Engineer: What stands out on this target, an IS110 family transposase from a Chloroflexota bacterium, is a phenylalanine exposed on a helix among small alanines. The binder is a nanobody. Here are both chains.

Target: MLLRREALDKDIAALFFARPEAAILVSLPGIGPRLGARILNELGHVRRFPSAAHLASYAGLGPASWRSGTSLHHDAVRHFGNQRLKNALFQAAFASLPHTPSRAYYDRKRQEGKNHRQATLCLARRRLDVLYAMLIRGEPYRPHTPERQPQAA

Starting nanobody: QVQLVESGGGLVQAGGSLRLSCAASGRTGSIILMGWFRQAPGKEREFVAAIQWNGGYTYYADSVKGRFTISRDNAKNTVYLQMNSLKPEDTAVYYCAAYRLVLSSGGRGIRKYWGQGTQVTVSS

Which residues meet that phenylalanine?

Analyst: Numbering runs sequentially along each chain. The phenylalanine is the target's Phe17. In the starting model, the binder's Leu33, Phe37, Phe47, Ala50 and Tyr59 pack against it, and the Tyr99 side chain hydrogen-bonds to its backbone. Beside it lie the target's Pro20, Ala23, Ile24 and Val26, with a more polar edge at Arg137 to Pro140. All of this is computed: the structures and the binding verdicts alike come from models, and nothing here has been measured.

Engineer: Start in CDR3 with Gly109Val plus Ile110Leu. Gly109 only grazes the target's Gly138, while Ile110 packs on Pro20 and Ile24. Would you keep this variant or drop it?

Analyst: Drop it; predicted binding suffers badly, and the baseline stays. The model finds no reliable placement for either new side chain. Leucine is as greasy as isoleucine but branches at a different point, so shape may matter more than polarity here. The pair can't be separated.

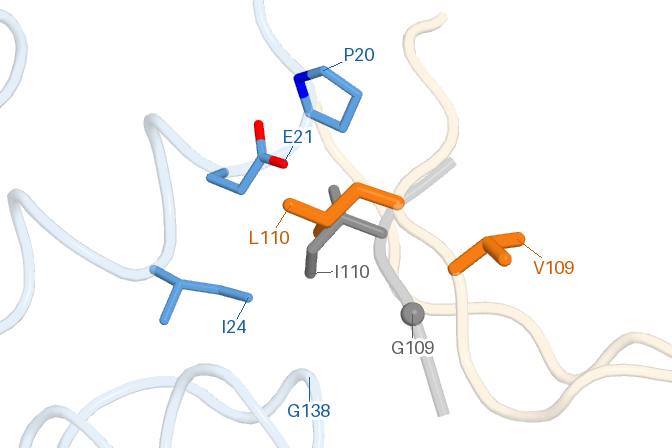
Close-up of Ile110Leu and Gly109Val near target residues Pro20, Glu21, Ile24 and Gly138, with the old side chains gray, the new ones orange and the target's residues blue. Here and below, any dashes link polar atoms that lie close in one sampled model; the text counts only contacts that most of the models share.

Engineer: Next, Tyr57Asp in CDR2 with Tyr99Gly in CDR3. Tyr57 has no lasting contact. Tyr99 hydrogen-bonds to the Phe17 backbone and packs on Pro20 and Ala23. Is this variant predicted to bind less well than the baseline?

Analyst: Yes, far less well, so the baseline stays. No dependable pose emerges. Glycine has no side chain to replace the tyrosine's ring or its hydrogen bond, which is a likely reason, though Tyr57Asp could contribute.

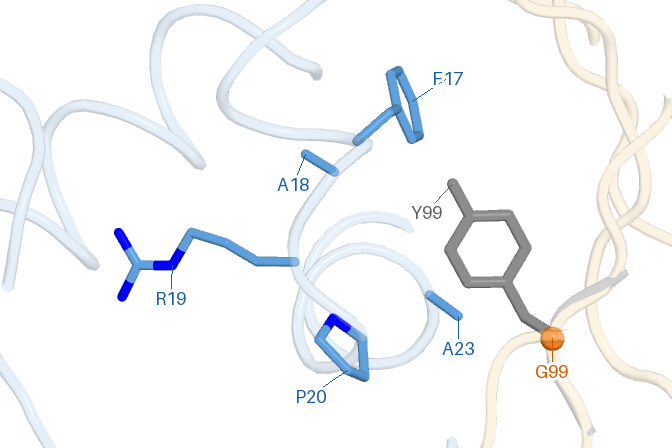
Close-up of Tyr99Gly, the variant laid onto the earlier design's pose, with target residues Phe17, Ala18, Arg19, Pro20 and Ala23.

Engineer: What would you expect from Tyr99Phe with Ile110Phe? The first keeps the ring but drops the hydroxyl; the second puts a ring where isoleucine packs on Pro20 and Ile24.

Analyst: Expect much weaker binding, by the prediction; the baseline stays. Again the model can't place the binder with confidence. Phenylalanine can't make the tyrosine's side-chain hydrogen bond, and at 110 it is bulkier than isoleucine. Either change could be responsible.

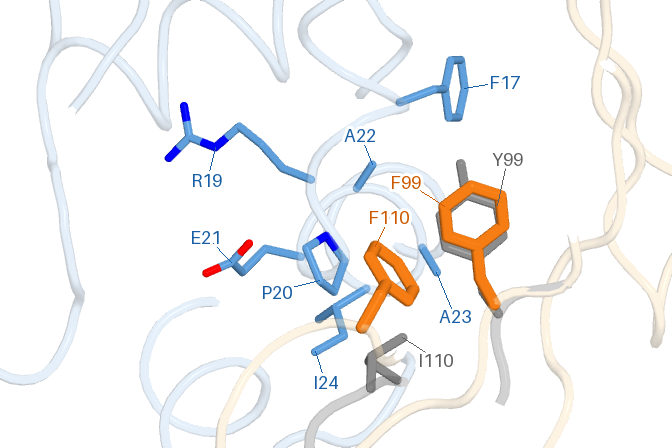
Close-up of Ile110Phe and Tyr99Phe, the variant laid onto the earlier design's pose, with target residues Phe17, Arg19, Pro20, Glu21, Ala22, Ala23 and Ile24.

Engineer: Now Ile32Val in CDR1 with Tyr99Leu. Ile32 packs on the target's Ala23 and Pro140; Tyr99 still has its Phe17 hydrogen bond and its packing on Pro20 and Ala23. Claim: this variant and the baseline are predicted to bind about equally. True or false?

Analyst: False; the variant is predicted to bind far worse, and the baseline stays. There is no trustworthy pose to read contacts from. Leucine is greasy but has neither ring nor hydroxyl, so it probably can't stand in for Tyr99. Valine's smaller size at 32 may also cost something.

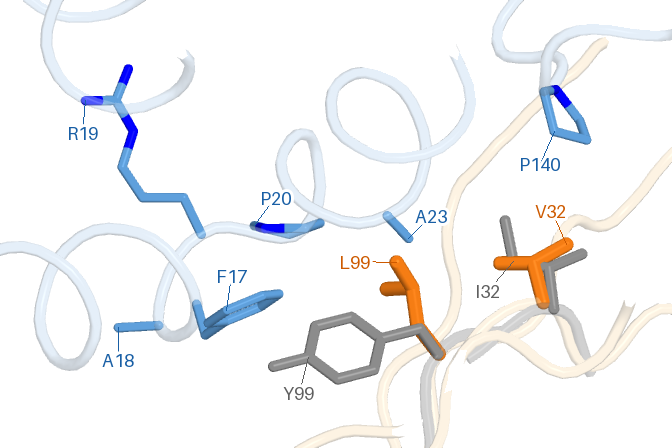
Close-up of Tyr99Leu and Ile32Val, the variant laid onto the earlier design's pose, with target residues Phe17, Ala18, Arg19, Pro20, Ala23 and Pro140.

Engineer: Take Tyr57His with Lys112Ile. Tyr57 touches nothing steadily. Lys112, late in CDR3, hydrogen-bonds through its side chain to the backbone of Phe17 and Ala18. Would one anticipate weaker predicted binding than the baseline's?

Analyst: No; much stronger binding is anticipated, and this variant becomes the baseline. Ile112 gives up those hydrogen bonds and packs on Pro20 instead, while His57 still makes no steady contact. A greasy side chain probably suits this apolar patch better than a charged one, but the two mutations arrive together.

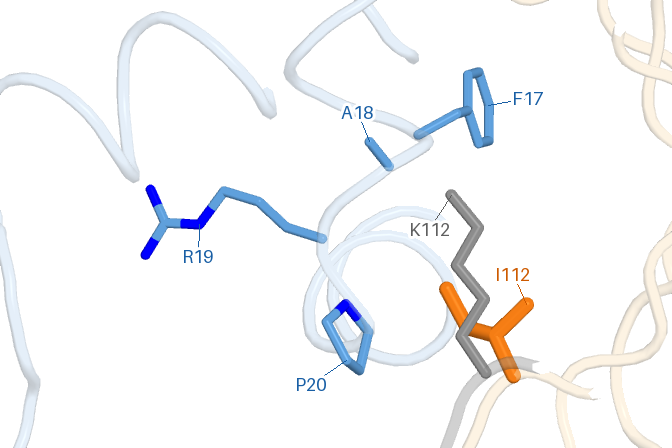
Close-up of Lys112Ile with target residues Phe17, Ala18, Arg19 and Pro20.

Engineer: From that new baseline, Leu101Asn with Arg108Ser, both in CDR3. Leu101 packs on the target's Glu139, and Arg108 packs on it and forms a salt bridge with it. Keep this variant or drop it?

Analyst: Keep it; predicted binding improves, and it is the new baseline. The Asn101 side chain hydrogen-bonds to the backbone of Arg137 and Gly138 and packs on Gly138. Ser108 gives up the salt bridge, but its own backbone hydrogen-bonds to Arg47. A polar asparagine plausibly suits exposed backbone better than leucine does. The shares of the two mutations are unknown.

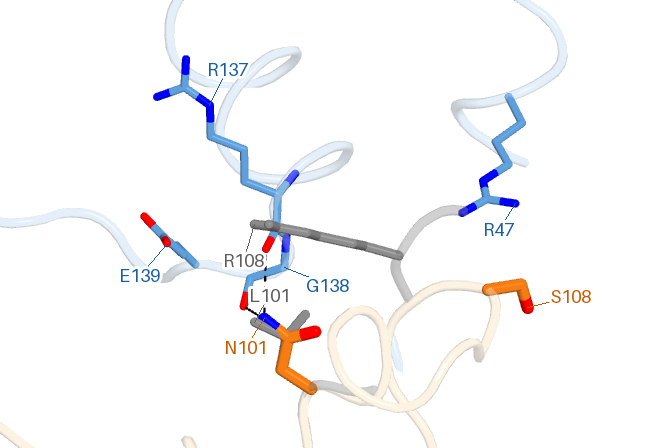
Close-up of Arg108Ser and Leu101Asn, the old binder laid onto the new pose, with target residues Arg47, Arg137, Gly138 and Glu139.

Engineer: Then Leu103Arg with Ile110Val. Leu103 packs on the target's Arg137; Ile110 now packs on Pro20, Ile24 and Gly138. Is this variant predicted to bind less well than the baseline?

Analyst: No, it is predicted to bind better, and it becomes the baseline. Arg103 forms a salt bridge with Glu139, a natural match of opposite charges, and Val110 keeps all three of isoleucine's contacts. The Tyr59 side chain loses a hydrogen bond to the Val26 backbone, evidently without spoiling the result. The new salt bridge is the likelier source of the gain, though not a proven one.

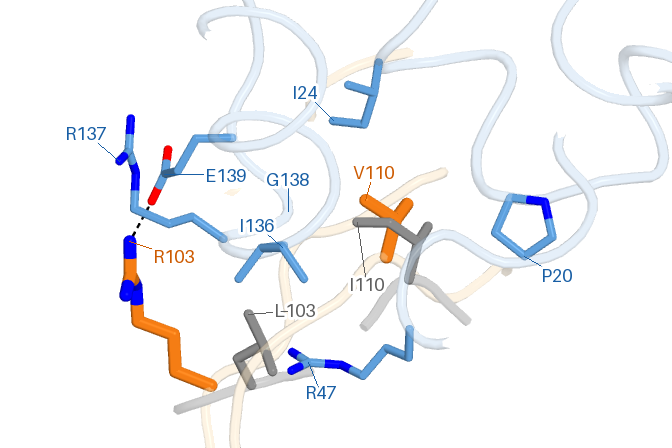
Close-up of Ile110Val and Leu103Arg with target residues Pro20, Ile24, Arg47, Ile136, Arg137, Gly138 and Glu139.

Engineer: What would you expect from Gly29Ser in CDR1 with Gly109Arg? Gly29 touches nothing steadily, and Gly109 only skims Gly138.

Analyst: Expect roughly unchanged binding, by the prediction; the baseline stays. Neither Ser29 nor Arg109 forms a lasting contact, so there is little to gain or lose.

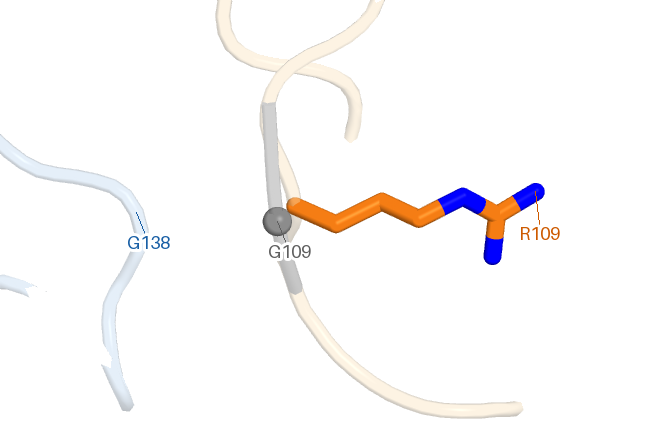
Close-up of Gly109Arg with target residue Gly138.

Engineer: Gly29Ser again, now with Ser104Thr in CDR3. Neither original residue has a steady contact. Claim: this variant and the baseline are predicted to bind about equally. True or false?

Analyst: True, about equally, and the baseline stays. Ser29 and Thr104 also stay clear of the target, and both changes are small.

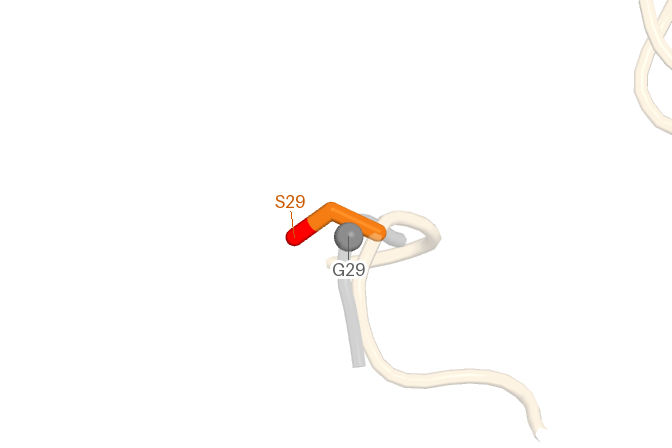
Close-up of Gly29Ser, with no target residue close enough to be drawn.

Engineer: Tyr59Val in CDR2 with Tyr99Gly. Tyr59 packs on Phe17, Val26 and Pro33. Tyr99 keeps its side-chain hydrogen bond to the Phe17 backbone and packs on Phe17, Pro20 and Ala23. Would one anticipate weaker predicted binding than the baseline's?

Analyst: Yes, much weaker binding is anticipated; the baseline stays. The model loses any secure pose. Two aromatic side chains disappear from around Phe17 at once, which probably leaves it poorly covered, but the variant can't say which loss matters more.

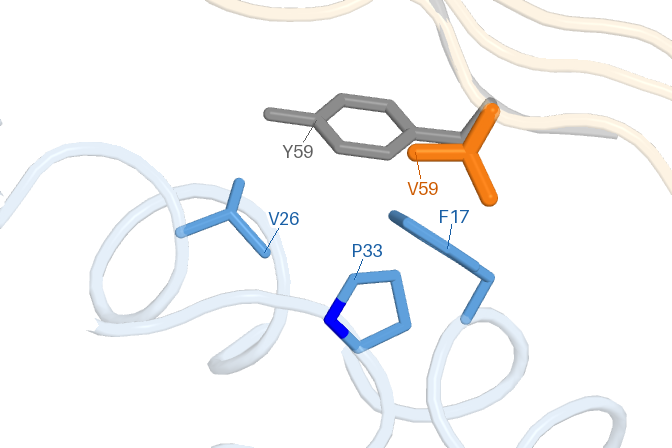
Close-up of Tyr59Val, the variant laid onto the earlier design's pose, with target residues Phe17, Val26 and Pro33.

Engineer: Gly29Ser with Gln52Leu in CDR2. Gly29 is still free of the target, while the Gln52 side chain hydrogen-bonds to the Val26 backbone. Keep this variant or drop it?

Analyst: Either way; predicted binding doesn't shift, and the baseline stays. Leu52 packs on Val26 and Ser27 instead, and Ser29 makes no steady contact. Greasy packing probably makes up for the lost hydrogen bond.

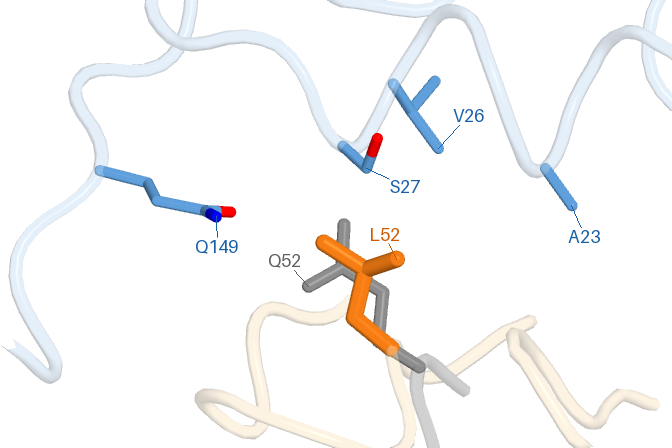
Close-up of Gln52Leu with target residues Ala23, Val26, Ser27 and Gln149.

Engineer: Tyr59Arg with Ser108Asp. Tyr59 packs on Phe17, Val26 and Pro33. Ser108 hydrogen-bonds to Arg47 through its backbone, and to the backbone of Ile136 and Arg137 through its side chain. Is this variant predicted to bind less well than the baseline?

Analyst: Yes, far less well; the baseline stays. No believable pose comes back. Arginine puts a charge where tyrosine meets a largely apolar patch, a plausible cause, but Ser108Asp may be as much to blame.

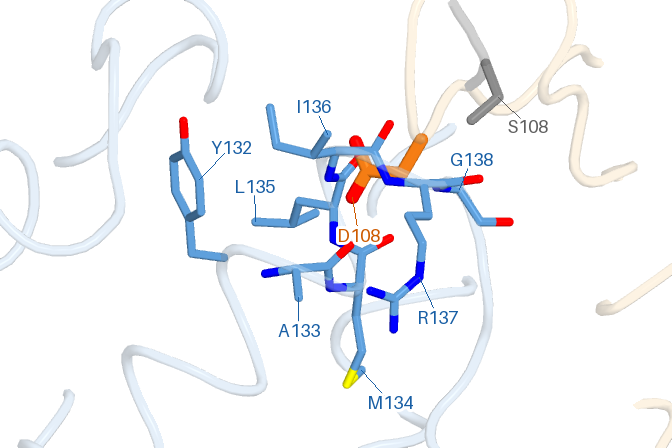
Close-up of Ser108Asp, the variant laid onto the earlier design's pose, with target residues Tyr132, Ala133, Met134, Leu135, Ile136, Arg137 and Gly138.

Engineer: What would you expect from Ile32Met with Tyr99Leu? Ile32 packs on Ala23 and Pro140; Tyr99 holds the Phe17 backbone and packs on Phe17, Pro20 and Ala23.

Analyst: Expect much weaker binding, by the prediction; the baseline stays, and the pose is again unreliable. As before, leucine lacks tyrosine's ring and hydroxyl. Methionine's part can't be judged from this pair.

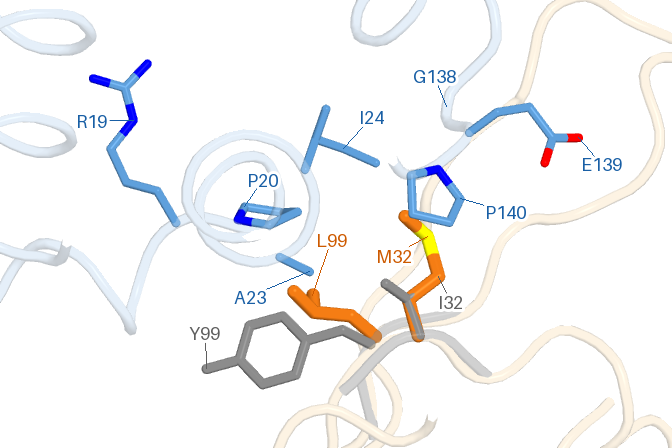
Close-up of Tyr99Leu and Ile32Met, the variant laid onto the earlier design's pose, with target residues Arg19, Pro20, Ala23, Ile24, Gly138, Glu139 and Pro140.

Engineer: Tyr59Phe with Tyr99Asp. The first removes only a hydroxyl from a residue packed on Phe17, Val26 and Pro33; the second replaces the ring that packs on Phe17, Pro20 and Ala23 and hydrogen-bonds to the Phe17 backbone. Claim: predicted binding stays about equal to the baseline's. True or false?

Analyst: False; the variant is predicted to bind far worse, and the baseline stays. The model offers no firm pose. Aspartate brings a negative charge and no ring to an apolar spot, so it is the natural suspect, but Tyr59Phe isn't cleared.

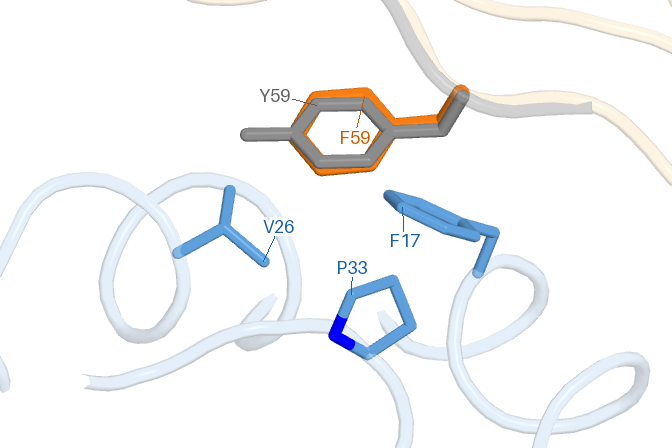
Close-up of Tyr59Phe, the variant laid onto the earlier design's pose, with target residues Phe17, Val26 and Pro33.

Engineer: Ile32Leu with Tyr59Ser. Ile32 packs on Ala23 and Pro140, and Tyr59 on Phe17, Val26 and Pro33. Would one anticipate weaker predicted binding than the baseline's?

Analyst: Yes, much weaker binding is anticipated; the baseline stays. This time there is a pose to read. Leu32 keeps both of isoleucine's contacts, whereas Ser59 keeps only Phe17. Asn101 also loses its hydrogen bond to the Arg137 backbone. Serine is probably too small to fill tyrosine's place, though Ile32Leu isn't tested alone.

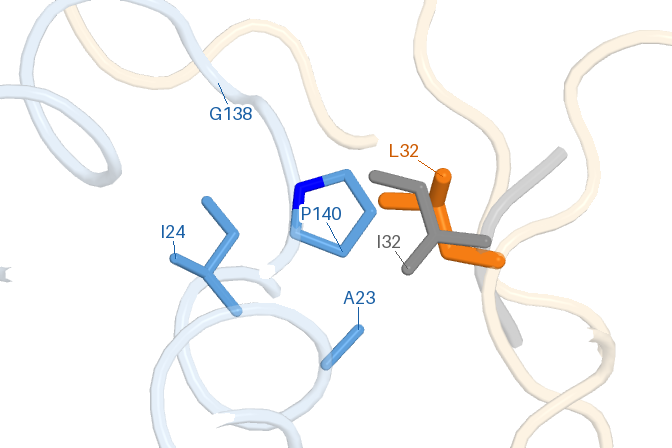
Close-up of Ile32Leu with target residues Ala23, Ile24, Gly138 and Pro140.

Engineer: Ala50Phe in CDR2 with Ile112Pro in CDR3. Ala50 packs on Phe17, and Ile112 on Pro20. Keep this variant or drop it?

Analyst: Drop it; predicted binding suffers badly, and the baseline stays. Phe50 still packs on Phe17, but Pro112 has no steady contact, and the whole pose shifts. Asn101 loses its hydrogen bonds to the backbone of Arg137 and Gly138. Phenylalanine is far bulkier than alanine and may push the binder out of place, but proline could equally be at fault.

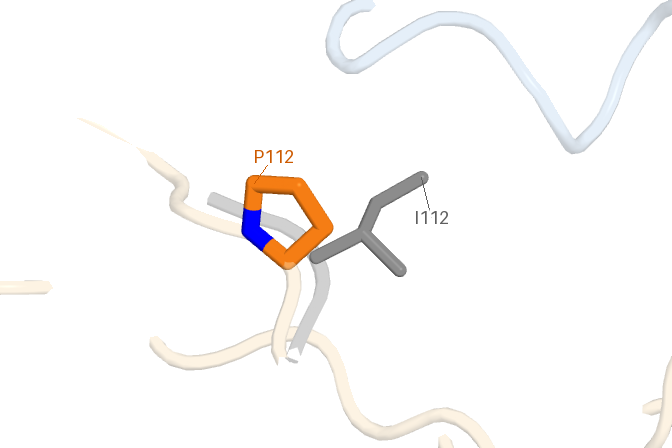
Close-up of Ile112Pro, the old binder laid onto the new pose, with no target residue close enough to be drawn.

Engineer: Which design stands at the end?

Analyst: The Leu103Arg and Ile110Val variant, which also carries Tyr57His, Leu101Asn, Arg108Ser and Lys112Ile. It is predicted to bind far better than the start.

Final nanobody: QVQLVESGGGLVQAGGSLRLSCAASGRTGSIILMGWFRQAPGKEREFVAAIQWNGGHTYYADSVKGRFTISRDNAKNTVYLQMNSLKPEDTAVYYCAAYRNVRSSGGSGVRIYWGQGTQVTVSS

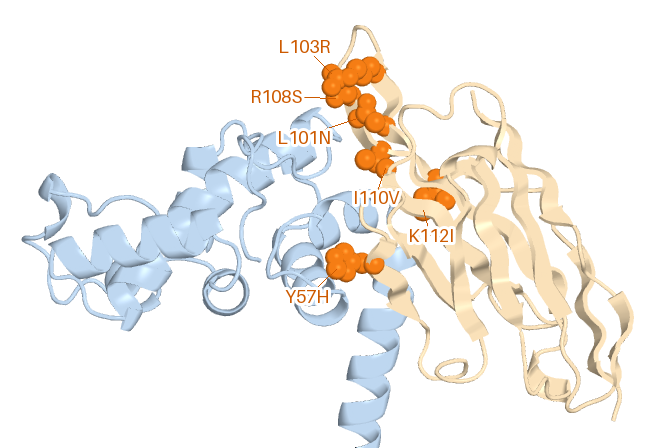
The whole final complex, target pale blue and binder pale orange, with the side chains that differ from the start as orange spheres.

Engineer: So what does this target want from a binder?

Analyst: The predictions favor a snug, largely apolar surface over Phe17 and Pro20, with polar groups at the edge. Keep tyrosine at 99: glycine, phenylalanine, leucine and aspartate all appear in much weaker variants, always beside a second mutation. Tyr59 looks similar, with valine, arginine, phenylalanine and serine all faring badly in pairs. At 112, favor isoleucine over lysine and be wary of proline. At 110, valine works in a winning pair, while leucine and phenylalanine appear only in losing ones. Leave Ile32 and the small Ala50 alone, since their replacements are never seen apart from other suspects.

Toward Arg137 to Glu139, favor asparagine at 101, arginine at 103 to meet Glu139, and serine rather than arginine or aspartate at 108. Position 52 accepts glutamine or leucine, and serine at 29 changes little. What to avoid is charge or lost bulk in the apolar center, and extra bulk where the fit is already close.